Biochemist: The target is a cystatin domain-containing protein, with this sequence: MSSIPDAEPARPWRPQDGPRPTVWTWPRTDRPALRVMSGGQWRHASVIARQDWADGTVRYQVEVDLRGDTATRIALYQWPQPGLAVARRSAHEPTQRVDETWQGDMPHRGPVEAGPRRSGESG

The starting design is a 64-residue minibinder: GNYELTMKKVDEEELPDGTIVEYYIQTSYDEDTDEIWRYHVRYKYNPKTGKSVYEIDFNPEKIR

Computed backbone of the complex, before any changes:
């Protein structure tokens, strides 16, 4: 059998790539899964999101254990490619984020500063 | 490509309707160009309803 190449990761979107992708998300309890070829073995990857890029390509953001040591990583892969296969489909249709920008609206918190956590109010 | 992605949780909050909002910084390193790009990411989910949304602020900063 000819070898299947390792899956090739994709670059995250940058402004020079053109229009922003559409992002689709599944319920946390029913994410689809892919198999990712890494080091000659199929690894299981939980799909966090699908990105539909303006050039017609589809990219999946996944949480995957590439080494089999239970330490997962975040990765992005263009679909389709020989090193990717479907492992599990979701029973749910994904939801699209309503396209809105956050520029200037997100609370500014530096990576070293933890602000007070907001919790639900009681009465 | 040679792209290294990291994702670091930097905050969270609970909204009045029970929705949890997790805030992340995503960093990508491109070995070919030696560029580092930083993205703000939110993951919203409601444990009661199961509804979730993954939001990427597609206005990244080039930090190297």
């Amino acid at each position: 059998m000819s070898s299947i190449p390792d899956a090739e990761p994709a670059r995250p979107w940058r402004p020079q790539d053109g229009p922003r992708p559409t992002v689709w998300t599944w319920p946390r309890t029913d994410r689809p899964a892919l198999r990712v070829m890494s080091g000659g073995q199929w690894r299981h990857a939980s799909v966090i999101a699908r990105q539909d890029w303006a050039d017609g390509t589809v990219r999946y953001q996944v949480e995957v254990d590439l080494r089999g040591d239970t330490a997962t990583r975040i990765a992005l892969y263009q679909w389709p490619q020989p090193g990717l296969a479907v492992a599990r489909r979701s029973a749910h249709e994904p939801t699209q984020r309503v396209d809105e920008t956050w520029q200037g609206d997100m609370p500014h918190r530096g990576p070293v500063e933890a602000g007070p956590r907001r919790s639900g109010e009681s009465g | 490509g040679n792209y290294e992605l990291t994702m670091k949780k930097v905050d969270e909050e609970e909204l009045p309707d029970g929705t949890i909002v997790e805030y992340y910084i995503q960093t990508s390193y491109d070995e070919d160009t030696d560029e580092i790009w930083r993205y703000h990411v939110r993951y919203k989910y409601n444990p009661k309803t199961g509804k979730s949304v993954y939001e990427i602020d597609f206005n990244p900063e080039k930090i190297r």

Where does it sit on the target?

Structural biologist: Its four strands and a loop meet the target's strands and several loops, including P9 to R14 and W102 to P107. These offer prolines, tryptophans and positively charged arginines. All structures and binding changes here are computed, not measured in the lab.

Biochemist: What happens with E14D and E55L in the binder?

Structural biologist: Predicted binding is weaker, so the starting design remains the current lead. Position 14, on strand 1, has no lasting contact in either form. On strand 4, E55 lies against target R97 and W102, forming a salt bridge with R97, and leucine loses all of this. That is the likelier cause, though the substitutions come together.

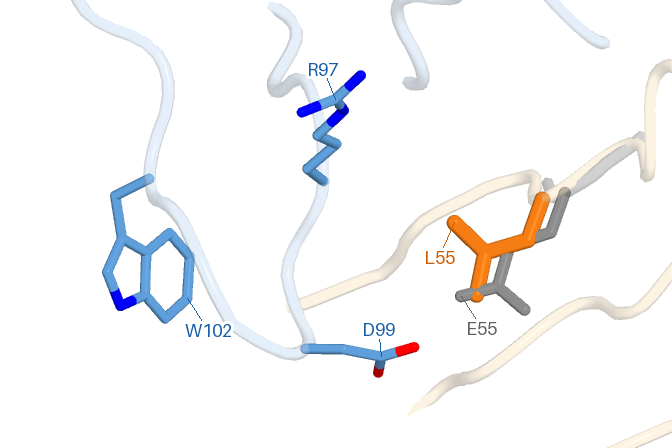
E55L beside target R97, D99 and W102, with the old side chain gray, the new one orange and target residues blue. Here and below, any dashes link polar atoms that lie close in one sampled model; some don't hold up in repeat predictions, and the text doesn't count them.

Biochemist: And S28D, on strand 2?

Structural biologist: The modelled interface improves, and this variant becomes the current lead. Aspartate keeps serine's contact with target P12 and adds a salt bridge to R14, which probably explains the gain. That arginine also picks up a hydrogen bond from binder Y39 while losing its bridge to binder E35.

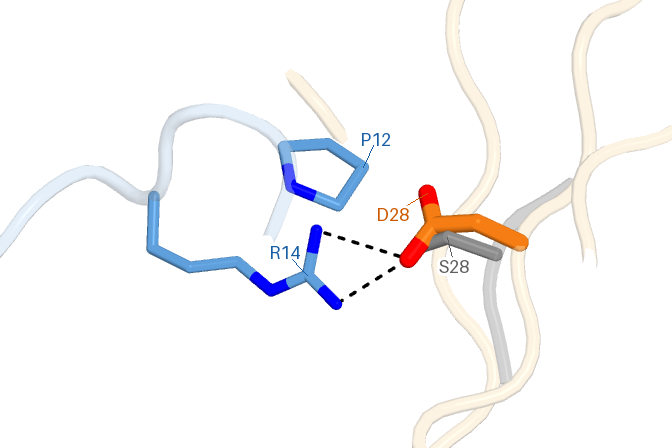
S28D with target P12 and R14.

Biochemist: What about F58P, in the loop after strand 4?

Structural biologist: It ranks far lower. Phenylalanine nestles among target W13, R20, P21 and V23, and its backbone hydrogen-bonds to R20. Proline lacks both the aromatic ring and the backbone NH, but this variant cannot be placed reliably, so its contacts are unknown.

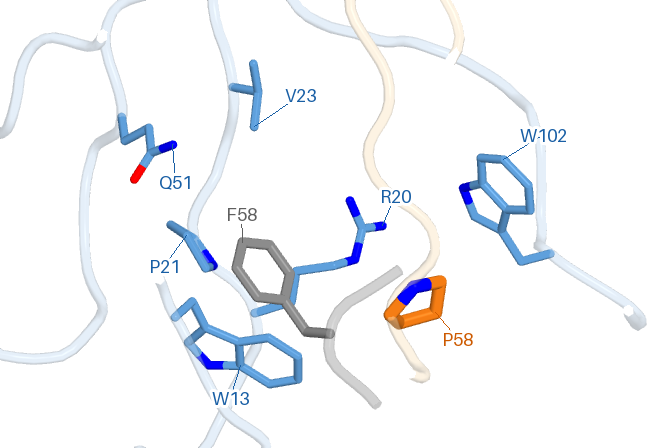
F58P with target W13, R20, P21 and V23.

Biochemist: How do K51W and S52A fare, on strand 4?

Structural biologist: Predicted affinity increases, and both join the current lead. K51 only grazes target Q103, and tryptophan finds no stable partner. Alanine gives up serine's contact with target P27 and hydrogen bonds to R28 and T95. Elsewhere, binder Y23 meets target M106, binder D30 pairs with target R14, and binder H40 hydrogen-bonds to target G104. These shifts may outweigh the losses, but neither substitution can be credited alone.

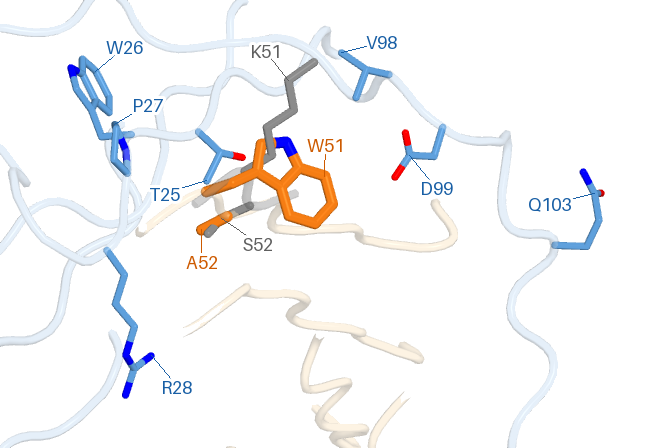
K51W and S52A with target P27, R28 and Q103.

Biochemist: What does F58P do in this background?

Structural biologist: Predicted binding is much weaker. Proline rests against target R20 and W102, leaving W13, P21 and V23, the nonpolar surface that phenylalanine covers.

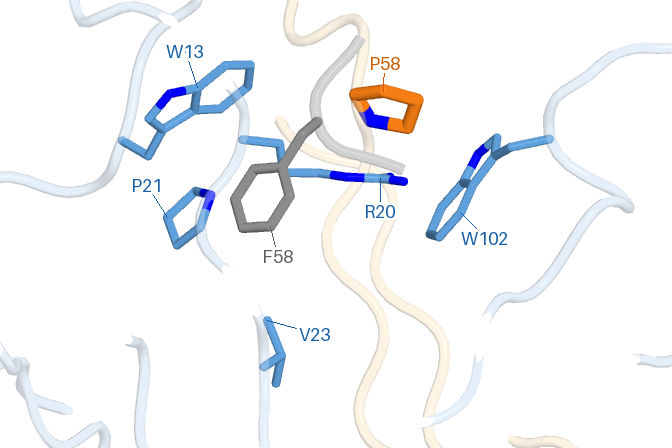
F58P with target W13, R20, P21, V23 and W102.

Biochemist: And D57A, next door in the loop?

Structural biologist: This variant ranks lower. Aspartate lies against target W102 and G104, whereas alanine keeps only W102, suggesting that a methyl group fills the site less well.

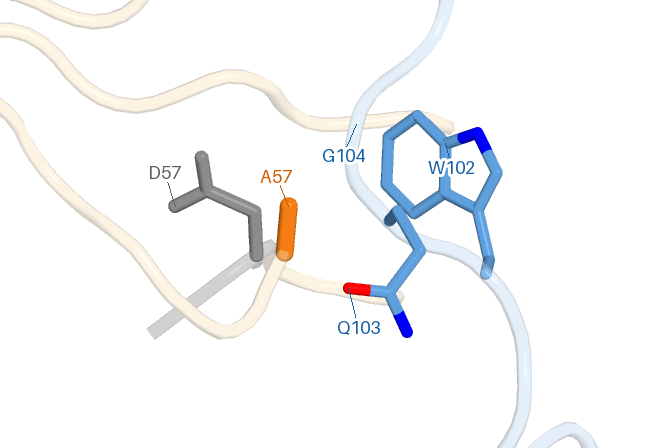
D57A with target W102, Q103 and G104.

Biochemist: What about D57T?

Structural biologist: The modelled interface deteriorates sharply. Threonine loses target W102 and G104 and merely brushes R20, while binder Y23 comes away from target M106 and P107. Branching close to the backbone may suit this loop poorly.

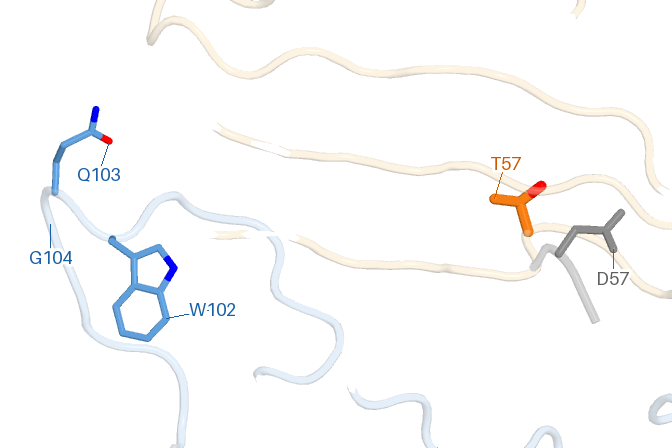
D57T with target W102, Q103 and G104.

Biochemist: And D57G together with F58P?

Structural biologist: Predicted affinity is about unchanged, and the current lead stays. Glycine only skims the target, and proline again meets target R20 and W102. However, binder I56 gains a backbone hydrogen bond to target R20, and binder Y54 reaches target V23. Glycine's flexibility may let the loop accommodate proline.

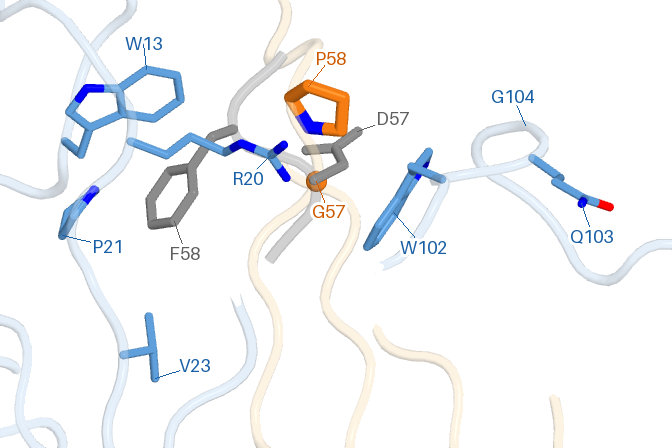
D57G and F58P with target W13, R20, V23, W102 and G104.

Biochemist: How does G1Q with F58M compare?

Structural biologist: It ranks lower. At the binder's N terminus, glutamine makes fuller contact with target E8 and P9, but methionine retains only R20 of phenylalanine's partners. Losing the ring is the more plausible cause, although this variant doesn't isolate it.

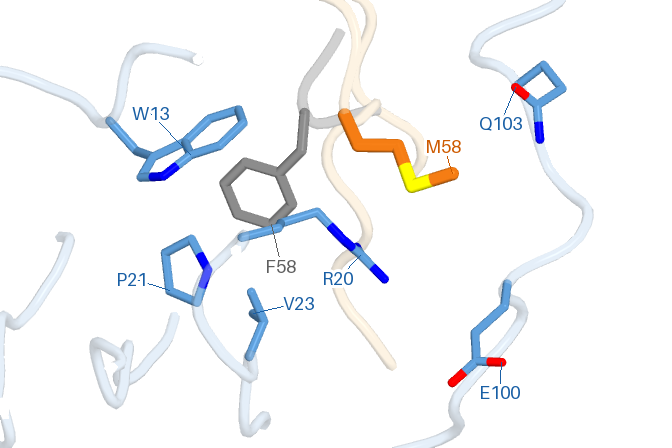
F58M with target W13, R20, P21 and V23.

Biochemist: What about Y54L, on strand 4?

Structural biologist: Predicted binding is stronger, making this the current lead. Leucine preserves the backbone hydrogen bond to target T25 but loses tyrosine's packing against T25, I48, A49 and Q61. The contacts don't explain the gain.

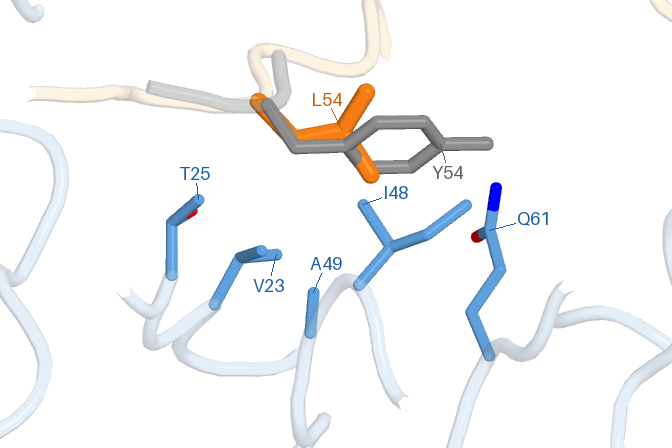
Y54L with target T25, I48, A49 and Q61.

Biochemist: And F58P with that leucine in place?

Structural biologist: Predicted affinity decreases steeply. No dependable bound arrangement emerges to replace phenylalanine's fit against target W13, R20, P21 and V23. As in the other single F58P variants, binder position 57 is still aspartate.

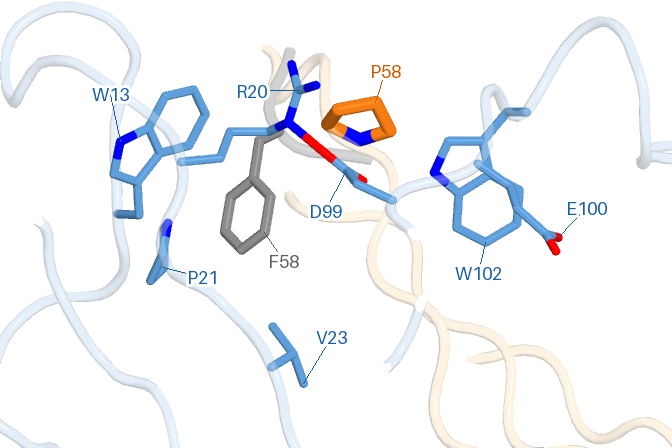
F58P with target W13, R20, P21 and V23.

Biochemist: What does E55D do?

Structural biologist: The modelled interface deteriorates. Aspartate still touches target R97 and W102, keeps the salt bridge, and even avoids glutamate's closeness to the negative target D99. The shorter reach may matter, but the contacts show no clear cause.

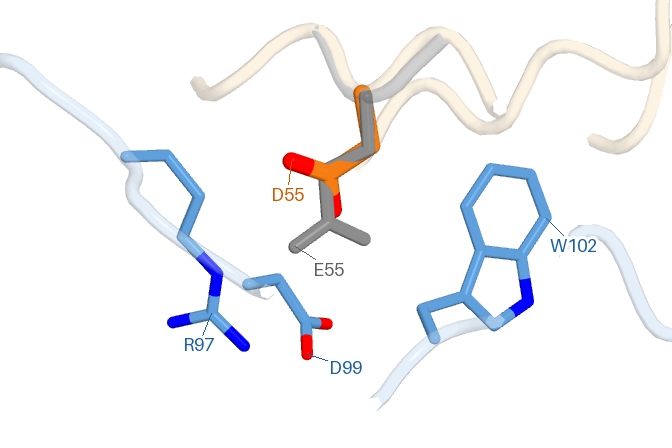
E55D with target R97, D99 and W102.

Biochemist: And H40N, on strand 3?

Structural biologist: It ranks about level and isn't carried forward. Like histidine, asparagine hydrogen-bonds to the backbone of target G104 and sits against G104 and M106. Its amide apparently does the same job as the ring.

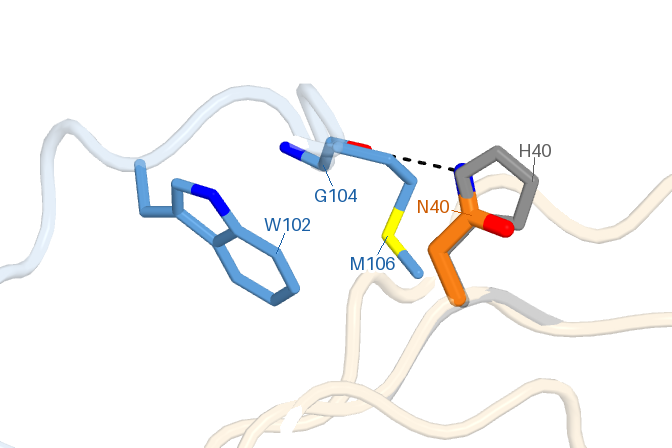
H40N with target W102, G104 and M106.

Biochemist: How does D57A fare on the current lead?

Structural biologist: Predicted binding is weaker. Alanine again keeps target W102 and loses G104. Binder F58 also slips off target W13 and P21, so aspartate may help position its neighbour.

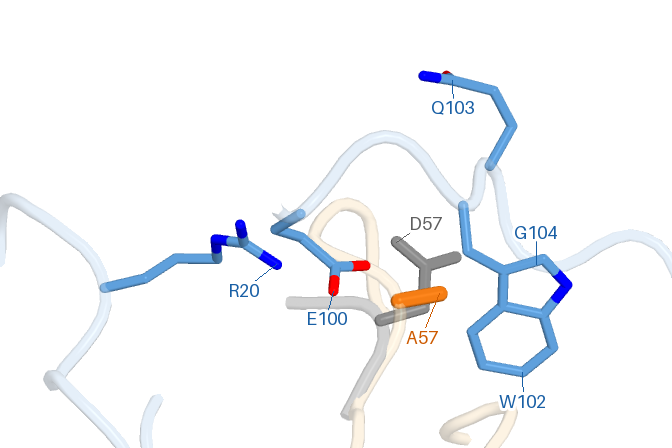
D57A with target R20, W102 and G104.

Biochemist: What about F58I?

Structural biologist: That variant ranks much lower. Isoleucine touches target R20 and Q103 but misses W13, P21 and V23. Hydrophobicity alone seems a poor replacement for a broad, flat ring.

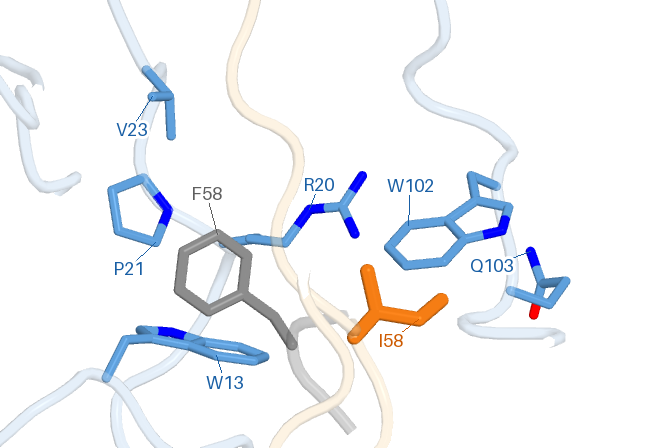
F58I with target W13, R20, P21, V23 and Q103.

Biochemist: And Y23I, on strand 2?

Structural biologist: The modelled interface deteriorates severely. Tyrosine lies against target M106 and P107, and both methionine and proline pair well with aromatic rings. With isoleucine, the binder's placement is too uncertain to describe new contacts.

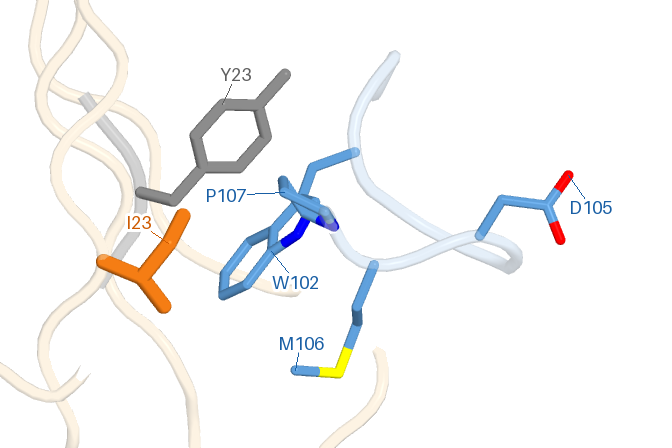
Y23I with target M106 and P107.

Biochemist: What does Y23R do?

Structural biologist: Predicted affinity decreases. Arginine holds neither target M106 nor P107, and binder H40 loses its hydrogen bond to target G104. A flexible, charged side chain probably matches this nonpolar patch poorly.

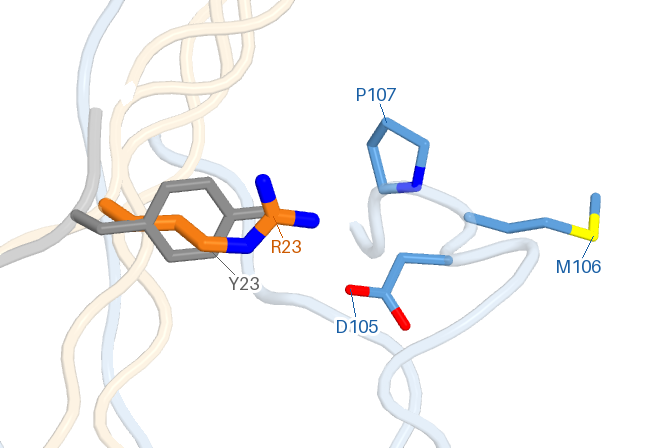
Y23R with target D105, M106 and P107.

Biochemist: How about H40V?

Structural biologist: Predicted binding is far weaker, with no trustworthy model of the complex. Valine's side chain cannot hydrogen-bond to target G104 as histidine and asparagine do, which may be the reason.

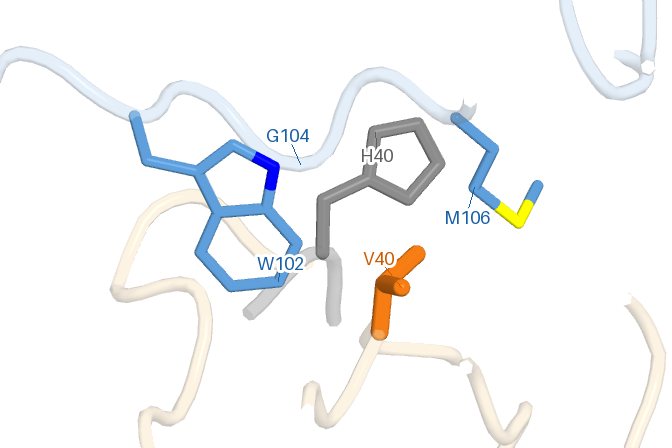
H40V with target W102, G104 and M106.

Biochemist: And D28W?

Structural biologist: It ranks lower. Tryptophan keeps contact with target P12 but loses the salt bridge to R14. Binder W37 also leaves target R14 and P15, and binder Y39 loses its hydrogen bond to that arginine. Charge appears more useful here than bulk.

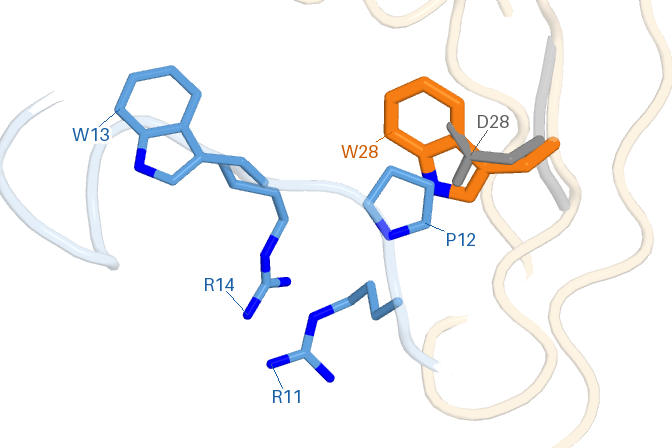
D28W with target R11, P12, W13 and R14.

Biochemist: Which design is best overall?

Structural biologist: The one carrying S28D, K51W, S52A and Y54L. It ranks far higher than the start, and its interface is predicted with confidence.

Its sequence is: GNYELTMKKVDEEELPDGTIVEYYIQTDYDEDTDEIWRYHVRYKYNPKTGWAVLEIDFNPEKIR

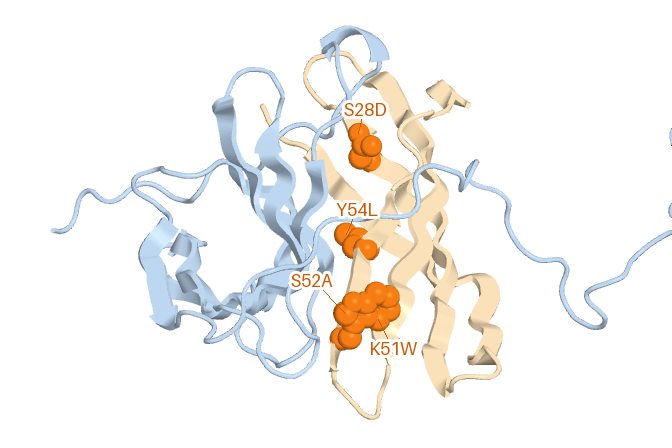
The whole final complex, with the target pale blue, the binder pale orange and side chains that differ from the start as orange spheres.

Biochemist: So what does this target want from a binder?

Structural biologist: The predictions favor acidic side chains facing its arginines: aspartate at binder position 28 for target R14, and glutamate at 55 for target R97. They favor aromatic rings on its nonpolar patches, with binder F58 against target W13, P21 and V23, and binder Y23 against target M106 and P107. Position 40 does best with a hydrogen-bonding side chain, histidine or asparagine, for target G104, and position 57 with aspartate beside target W102. Leucine at 54 and the pairing of W51 with A52 are also favored, for less clear reasons.

They argue against the beta-branched replacements tried at 23, 40, 57 and 58, and against arginine at 23, tryptophan at 28, aspartate at 55 and alanine at 57. Proline at 58 is strongly disfavored unless glycine precedes it, and even then it brings no predicted gain.